# Fitting a nanobody to the loops of a bacterial thioredoxin

The target is a thioredoxin family protein from Gammaproteobacteria. The site on it is a patchwork of loops and helical stretches, where small and nonpolar side chains lie among exposed backbone groups and a few charges. A binder must cover the greasy patches without crowding them or leaving buried polar groups unpaired.

Target sequence: MRIVEHLGQIEQTITEHRIVLLYVQAPNCGVCRVFLERVQGMEADFDDVQFIQANIADVPNIAGRFHVLTAPAVLVFLSGKEIYRGARYLKLDEIKEVLQDCQGV

Starting nanobody: QVQLQESGGGLVQAGGSLRLSCAASGTISSVILMGWYRQAPGKEREFVATISDILKTAYADSVKGRFTISRDNAKNTVYLQMNSLKPEDTAVYYCAVGAILEDDPDFADPYWGQGTQVTVSS

In silico complex, binder last:
């Protein structure tokens, strides 16, 4: 899963790809590591989704741009627009369903 | 739990300055993100500035060049120096803290202060 270190990289990815999943993490966060592994595990099932991760301590701009102050968080973008967010209690089944819906039938 | 104590608000004439402070206390392992949001009457709460524990900062475009955020990690305290104040800066200013408990998978929602009023008269 690609690591981004600047807000500009996040904005560029959202613009260049139809479906984007942004995983927001923090330093010294055990639950963030567990959920990262689970989110990485679904990456192979969604090869038309661009998965990126950012550390909120390195990219505090996320708080202003996306109103995200805590970790872990997942944001999903479709054609440049945020269509889903999950925070605190990430539900992998919901995330999978959202990504499947973005792919269409 | 985290408790936030805000101070430094008040009434000031346009062009003036104020310095806000917010001290975080409680049983936390790490305070990663500290920041300020504001809410004017009849408007939604809007982002002002944030600072991380490694001192990286972000500002709303409306305050860049006029406001400076800083923090003292030893005191878990965040400051907002507000210069060249405008009547449009009038709002209740809220301290916001993102804290992480190392062993809690339910580590916090953001903690919010009670708010401090800033009023800028023309």

Every structure and binding effect here is a computer prediction, not a measurement. Numbering is sequential along each chain and follows no antibody scheme. Changes are always in the binder, and each mutant is made from and compared with the working design, the best so far.

## CDR2 and CDR1

The first mutant combines I54T and K56I in CDR2 with E102L in CDR3, and is predicted to be very harmful. In the starting design, binder I54 rests against target A57 and D58, binder K56 lies along target D58 and P60, and binder E102 only grazes the target. The mutant has no reliable docked arrangement, so the damage cannot be traced to one change.

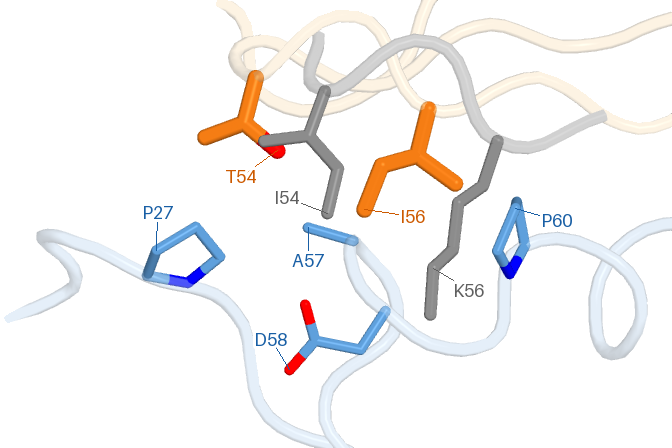
K56I and I54T near target P27, A57, D58 and P60, with old side chains in gray, new ones in orange and the target in blue. In every panel, a dashed line is a polar contact in that particular model; the text goes by what most predictions agree on, which may be fewer bonds.

Pairing I54T with K56S is also expected to hurt badly, and again the complex cannot be placed with confidence. Both mutants shrink the nonpolar side chain at binder position 54 and remove a positive charge near the acidic target D58. Either loss could matter.

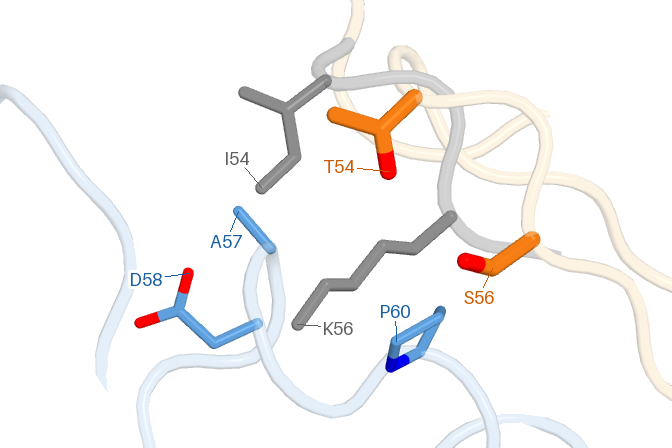
K56S and I54T beside target A57, D58 and P60.

I32F, in CDR1, comes out ahead in the prediction. The isoleucine touches target P27 and A57, whereas the phenylalanine keeps P27 and reaches target A26 and I56, plausibly filling more of a nonpolar hollow. Binder P105 gains a backbone hydrogen bond to target G30, though binder F107 leaves target T70 and A71. The working design now carries I32F.

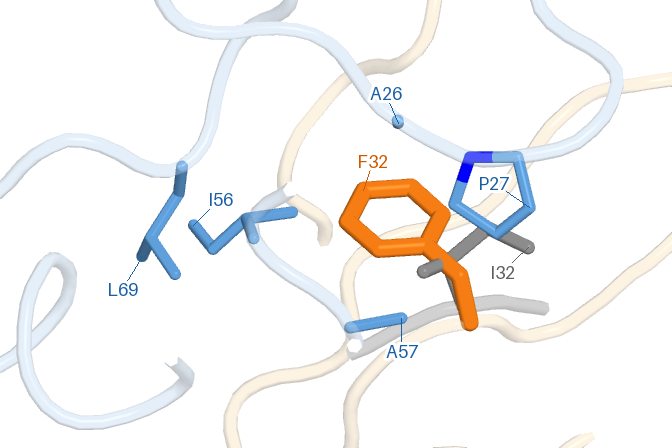
I32F among target A26, P27, I56, A57 and L69.

Together, K56I, T57W and P110M are predicted to weaken binding sharply. In CDR3, the methionine keeps the proline's contact with target L69 and adds a backbone hydrogen bond there, but loses target T70. In CDR2, neither new residue holds a lasting contact, and binder I54 comes away from target A57 and D58. That loosening may be the main cost, though no change is tested alone.

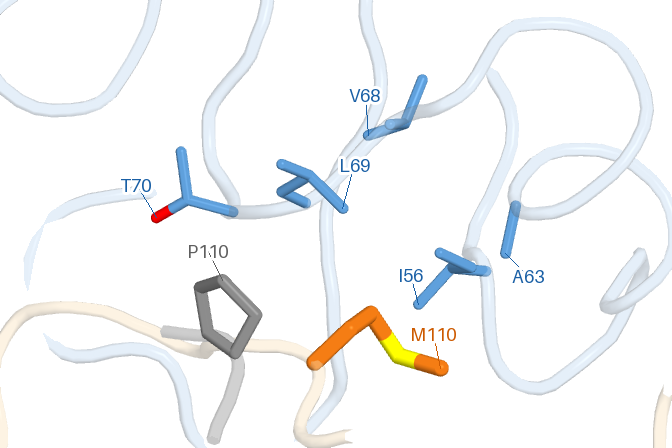
P110M with target I56, A63, V68, L69 and T70.

## CDR3 and its neighbors

A108L falls far behind in the prediction. Like the alanine, the leucine touches target A71 and hydrogen-bonds to it through the backbone, and it also reaches target A26 and T70. Meanwhile, binder A58 loses target P60 and binder I100 loses target N28. Since binder F32 already lies against target A26, two bulky side chains may be competing for one space.

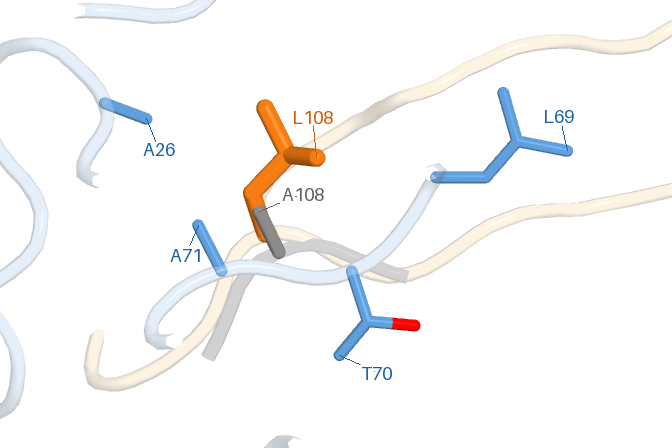
A108L next to target A26, L69, T70 and A71.

The prediction for F32L, P105N and D109E together is strongly harmful. The whole nanobody shifts, and binder L32 trades target P27 for T70. Position 105 loses its backbone bond to target G30, position 109 loses its salt bridge to target R88, and binder D106 parts from target G30 and V31. Removing the proline may relax a CDR3 shape that supports these contacts, but the three effects cannot be separated.

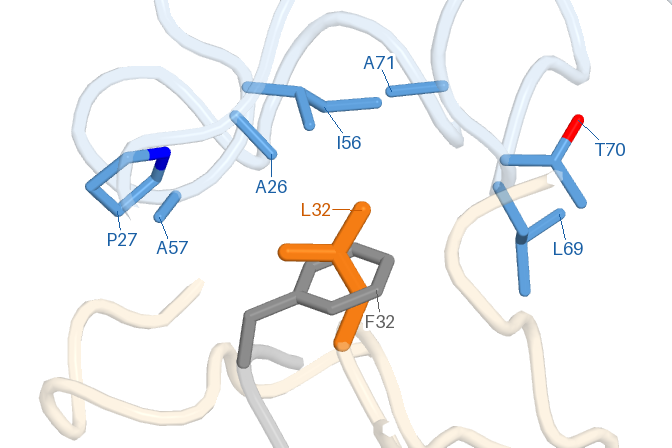
F32L amid target A26, P27, I56, A57, L69, T70 and A71.

I100R is expected to hurt. The isoleucine covers target N28 and C29, while the arginine hydrogen-bonds to the N28 backbone and gives up C29. Binder P105 and D106 also lose their backbone bonds to the target's G30–V31 stretch. A compact nonpolar side chain seems to seat this loop better than a long charged one.

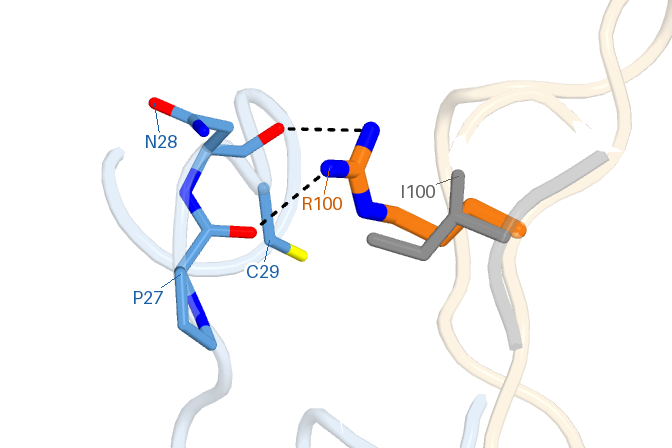
I100R beside target P27, N28 and C29.

A108G is predicted to strengthen binding. Glycine gives up the methyl contact with target A71 but keeps the backbone hydrogen bond, and binder D109 settles against target R88. With the large F32 nearby in the binder, removing a side chain may let CDR3 sit more comfortably. A108G joins I32F in the working design.

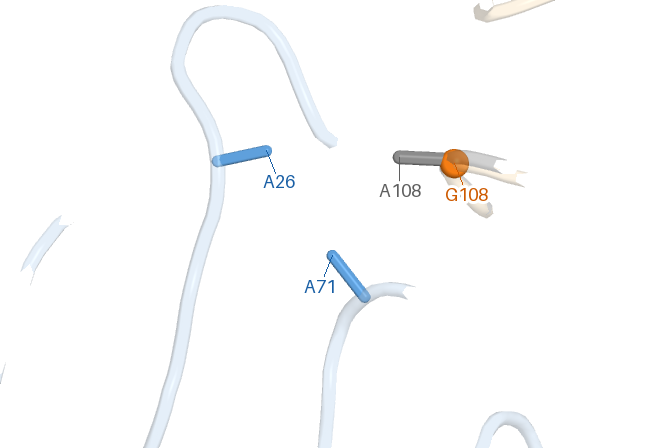
A108G near target A26 and A71.

The combination of F32I, L55G and G108L is predicted to be helpful. Binder position 32 returns to isoleucine and to target P27 and A57. The leucine at 108 now covers target A26 and A71, with the backbone bond intact, and binder S30 gains a hydrogen bond to target N28. Binder position 55 has no persistent contact before or after.

The contrast with A108L beside F32 suggests that the space by target A26 takes one large side chain, from either loop, but not both. L55G could also contribute. All three changes are kept, so the working design differs from the start by L55G and A108L.

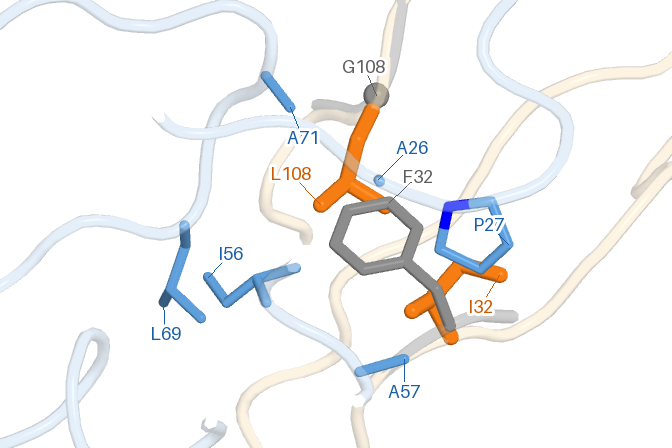
F32I and G108L around target A26, P27, I56, A57, L69 and A71.

A mutant with I100Q, F107Q and D109S is expected to hurt severely. Binder F107 normally nestles among target V31, P72, R88 and Y89, but glutamine only brushes that region. Serine cannot keep the salt bridge to target R88, and binder Q100 exchanges contact with target N28 and C29 for a hydrogen bond to the P27 backbone. Nonpolar cover and a charge pair vanish together, so the cost may be shared.

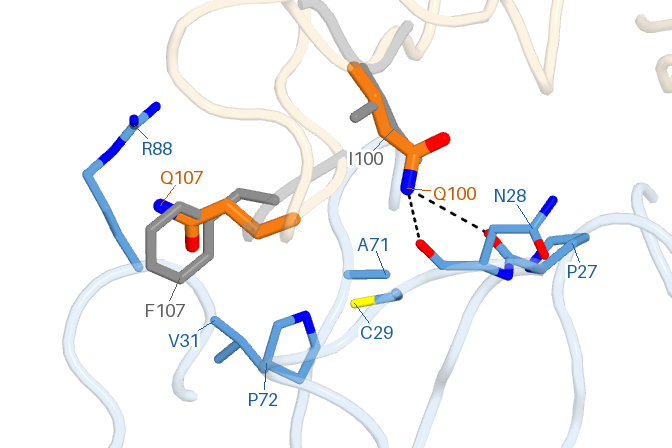
F107Q and I100Q with target P27, N28, C29, V31, A71, P72 and R88.

T57S, A58T and F107V together come out well behind in the prediction. Binder position 57 stays marginal, and binder T58 gains a hydrogen bond to target N61 while losing target P60. The valine still meets target R88 and Y89 but falls short of V31 and P72. An underfilled pocket is a likely cause, though the CDR2 changes may add to it.

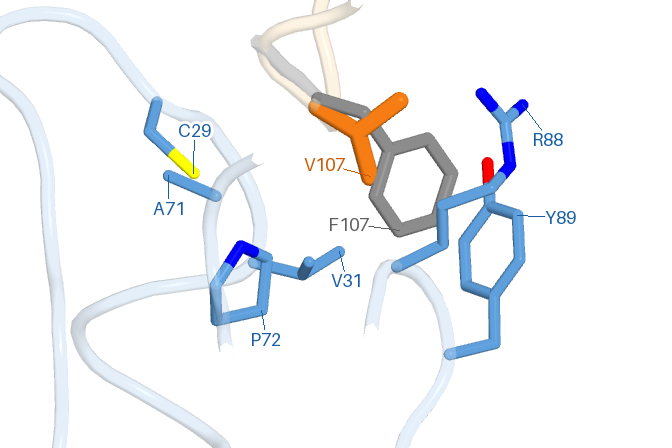
F107V facing target C29, V31, A71, P72, R88 and Y89.

## The rim and the nonpolar patches

T57N is predicted to be harmless, with no real gain. Threonine and asparagine alike only skim target P60 and N61, as suits a position on the rim. The working design keeps its threonine.

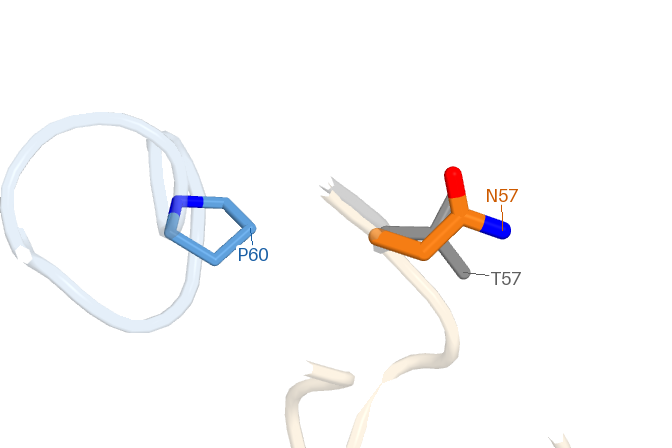
T57N close to target P60.

With I32V, predicted binding stays about level. Valine reaches the same target residues, P27 and A57, so the extra carbon of isoleucine seems dispensable. So does the hydrogen bond from binder S30 to target N28, which disappears at no evident cost. The change is not adopted.

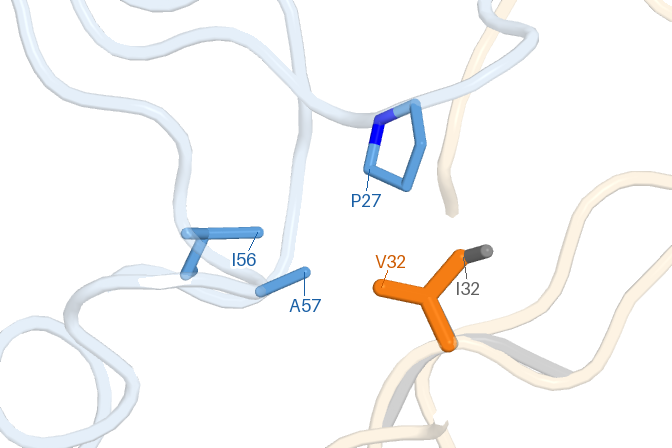
I32V beside target P27, I56 and A57.

F107W is expected neither to help nor to hurt. Tryptophan meets target V31, P72, R88 and Y89 just as phenylalanine does, so this pocket appears to accept a larger aromatic ring without rewarding it. Phenylalanine stays.

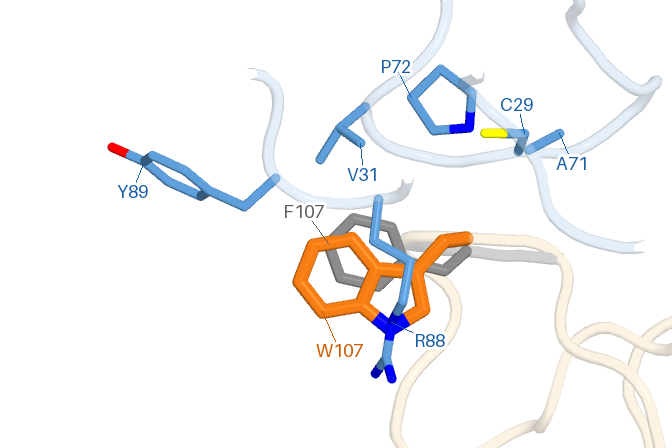
F107W among target C29, V31, A71, P72, R88 and Y89.

For I32R, the prediction is much weaker binding. Arginine keeps target P27 and hydrogen-bonds to its backbone, but loses target A57. Binder S30 and I100 both let go of target N28. The new bond probably cannot repay the cost of putting a charge where isoleucine, valine and phenylalanine each find nonpolar surface.

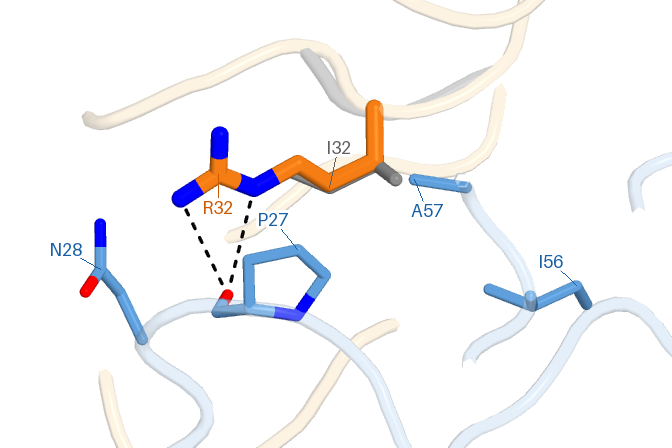
I32R near target P27, N28, I56 and A57.

A58M with L108I is predicted to be very harmful. Isoleucine retains the leucine's contacts with target A26 and A71, while methionine keeps target N61 but loses P60. Farther off, binder I54 leaves target A57 and binder Y37 leaves target L69. The longer methionine or the differently branched isoleucine may disturb the fit, but the contacts do not settle which.

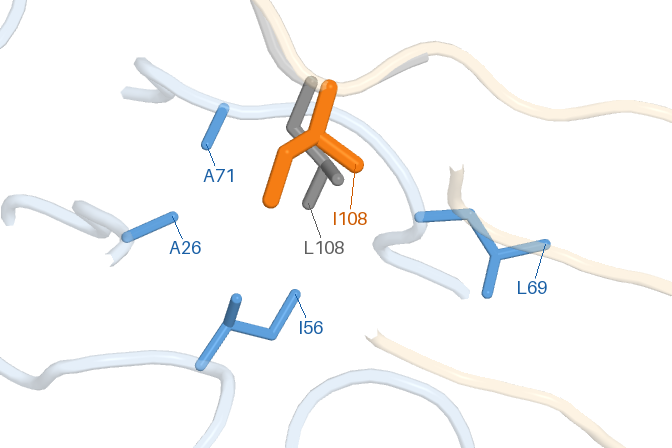
L108I with target A26, I56, L69 and A71.

S30R, I100L and P110I in combination are expected to hurt greatly. The original residues meet target N28, the N28–C29 pair and L69, respectively. No dependable complex emerges for the mutant, so there are no new contacts to explain the result. Added charge, altered branching and the loss of a rigid proline are all candidates.

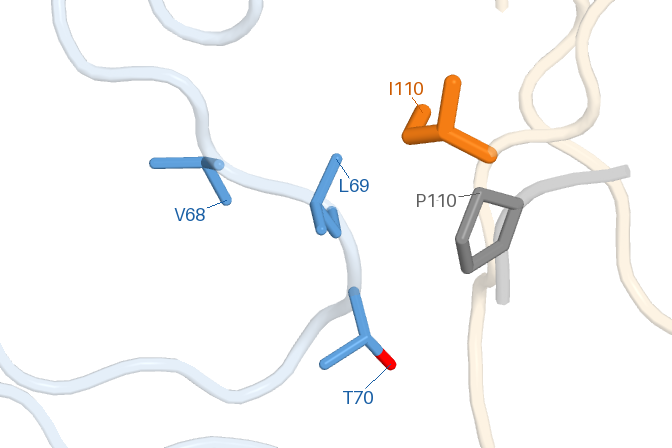
P110I by target V68, L69 and T70.

G98A with D109E, both in CDR3, comes out ahead in the prediction. The glycine has no stable contact, but the alanine's methyl group reaches target L69. Glutamate preserves the salt bridge to target R88 and also lies against that residue, probably thanks to its extra methylene. Either could supply the gain, and the earlier mutant containing D109E had other changes and a shifted pose. Both changes are kept.

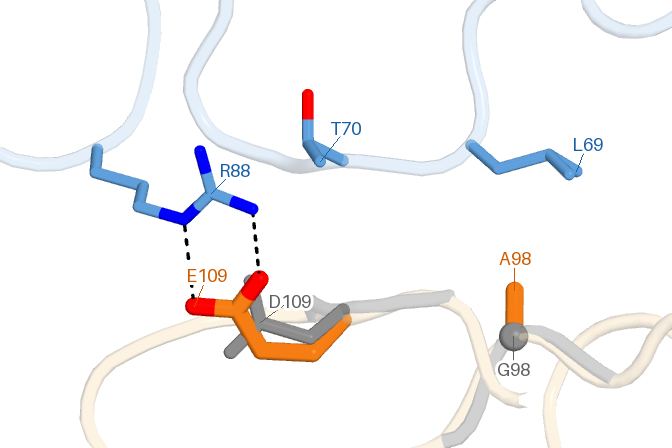
D109E and G98A with target L69, T70 and R88.

## What this target wants

The best design carries L55G, G98A, A108L and D109E. It comes out far ahead of the start in the prediction, with a confidently modelled interface.

Its sequence: QVQLQESGGGLVQAGGSLRLSCAASGTISSVILMGWYRQAPGKEREFVATISDIGKTAYADSVKGRFTISRDNAKNTVYLQMNSLKPEDTAVYYCAVAAILEDDPDFLEPYWGQGTQVTVSS

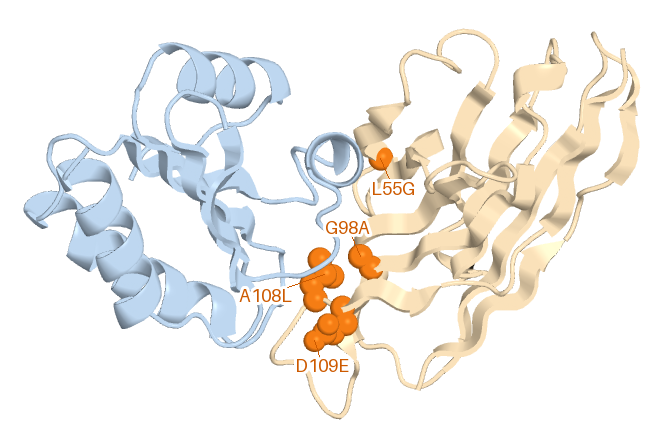
The whole final complex, with the target in pale blue, the binder in pale orange and side chains that differ from the start as orange spheres.

The predictions favor a CDR3 that pairs its backbone with the target's: binder P105 and D106 with the G30–V31 stretch, and binder L108 with A71. Around that frame, they favor an aromatic ring at binder 107 for the pocket of target V31, P72, R88 and Y89, an acid at binder 109 for target R88, and isoleucine at binder 100 over target N28 and C29. Target L69 is covered by binder A98 and P110 and by framework Y37 and W112.

In CDR1, they favor a nonpolar residue at binder 32, sized to suit position 108: isoleucine or valine with leucine, or phenylalanine with glycine. In CDR2, they favor keeping binder I54, K56 and the small A58 along the target's A57–N61 stretch, although the evidence comes from combined changes. Binder 57 tolerates asparagine.

The predictions argue against arginine at binder 32 or 100, a small or polar residue at 107, bulk at both 32 and 108, and trading nonpolar contact for an isolated hydrogen bond.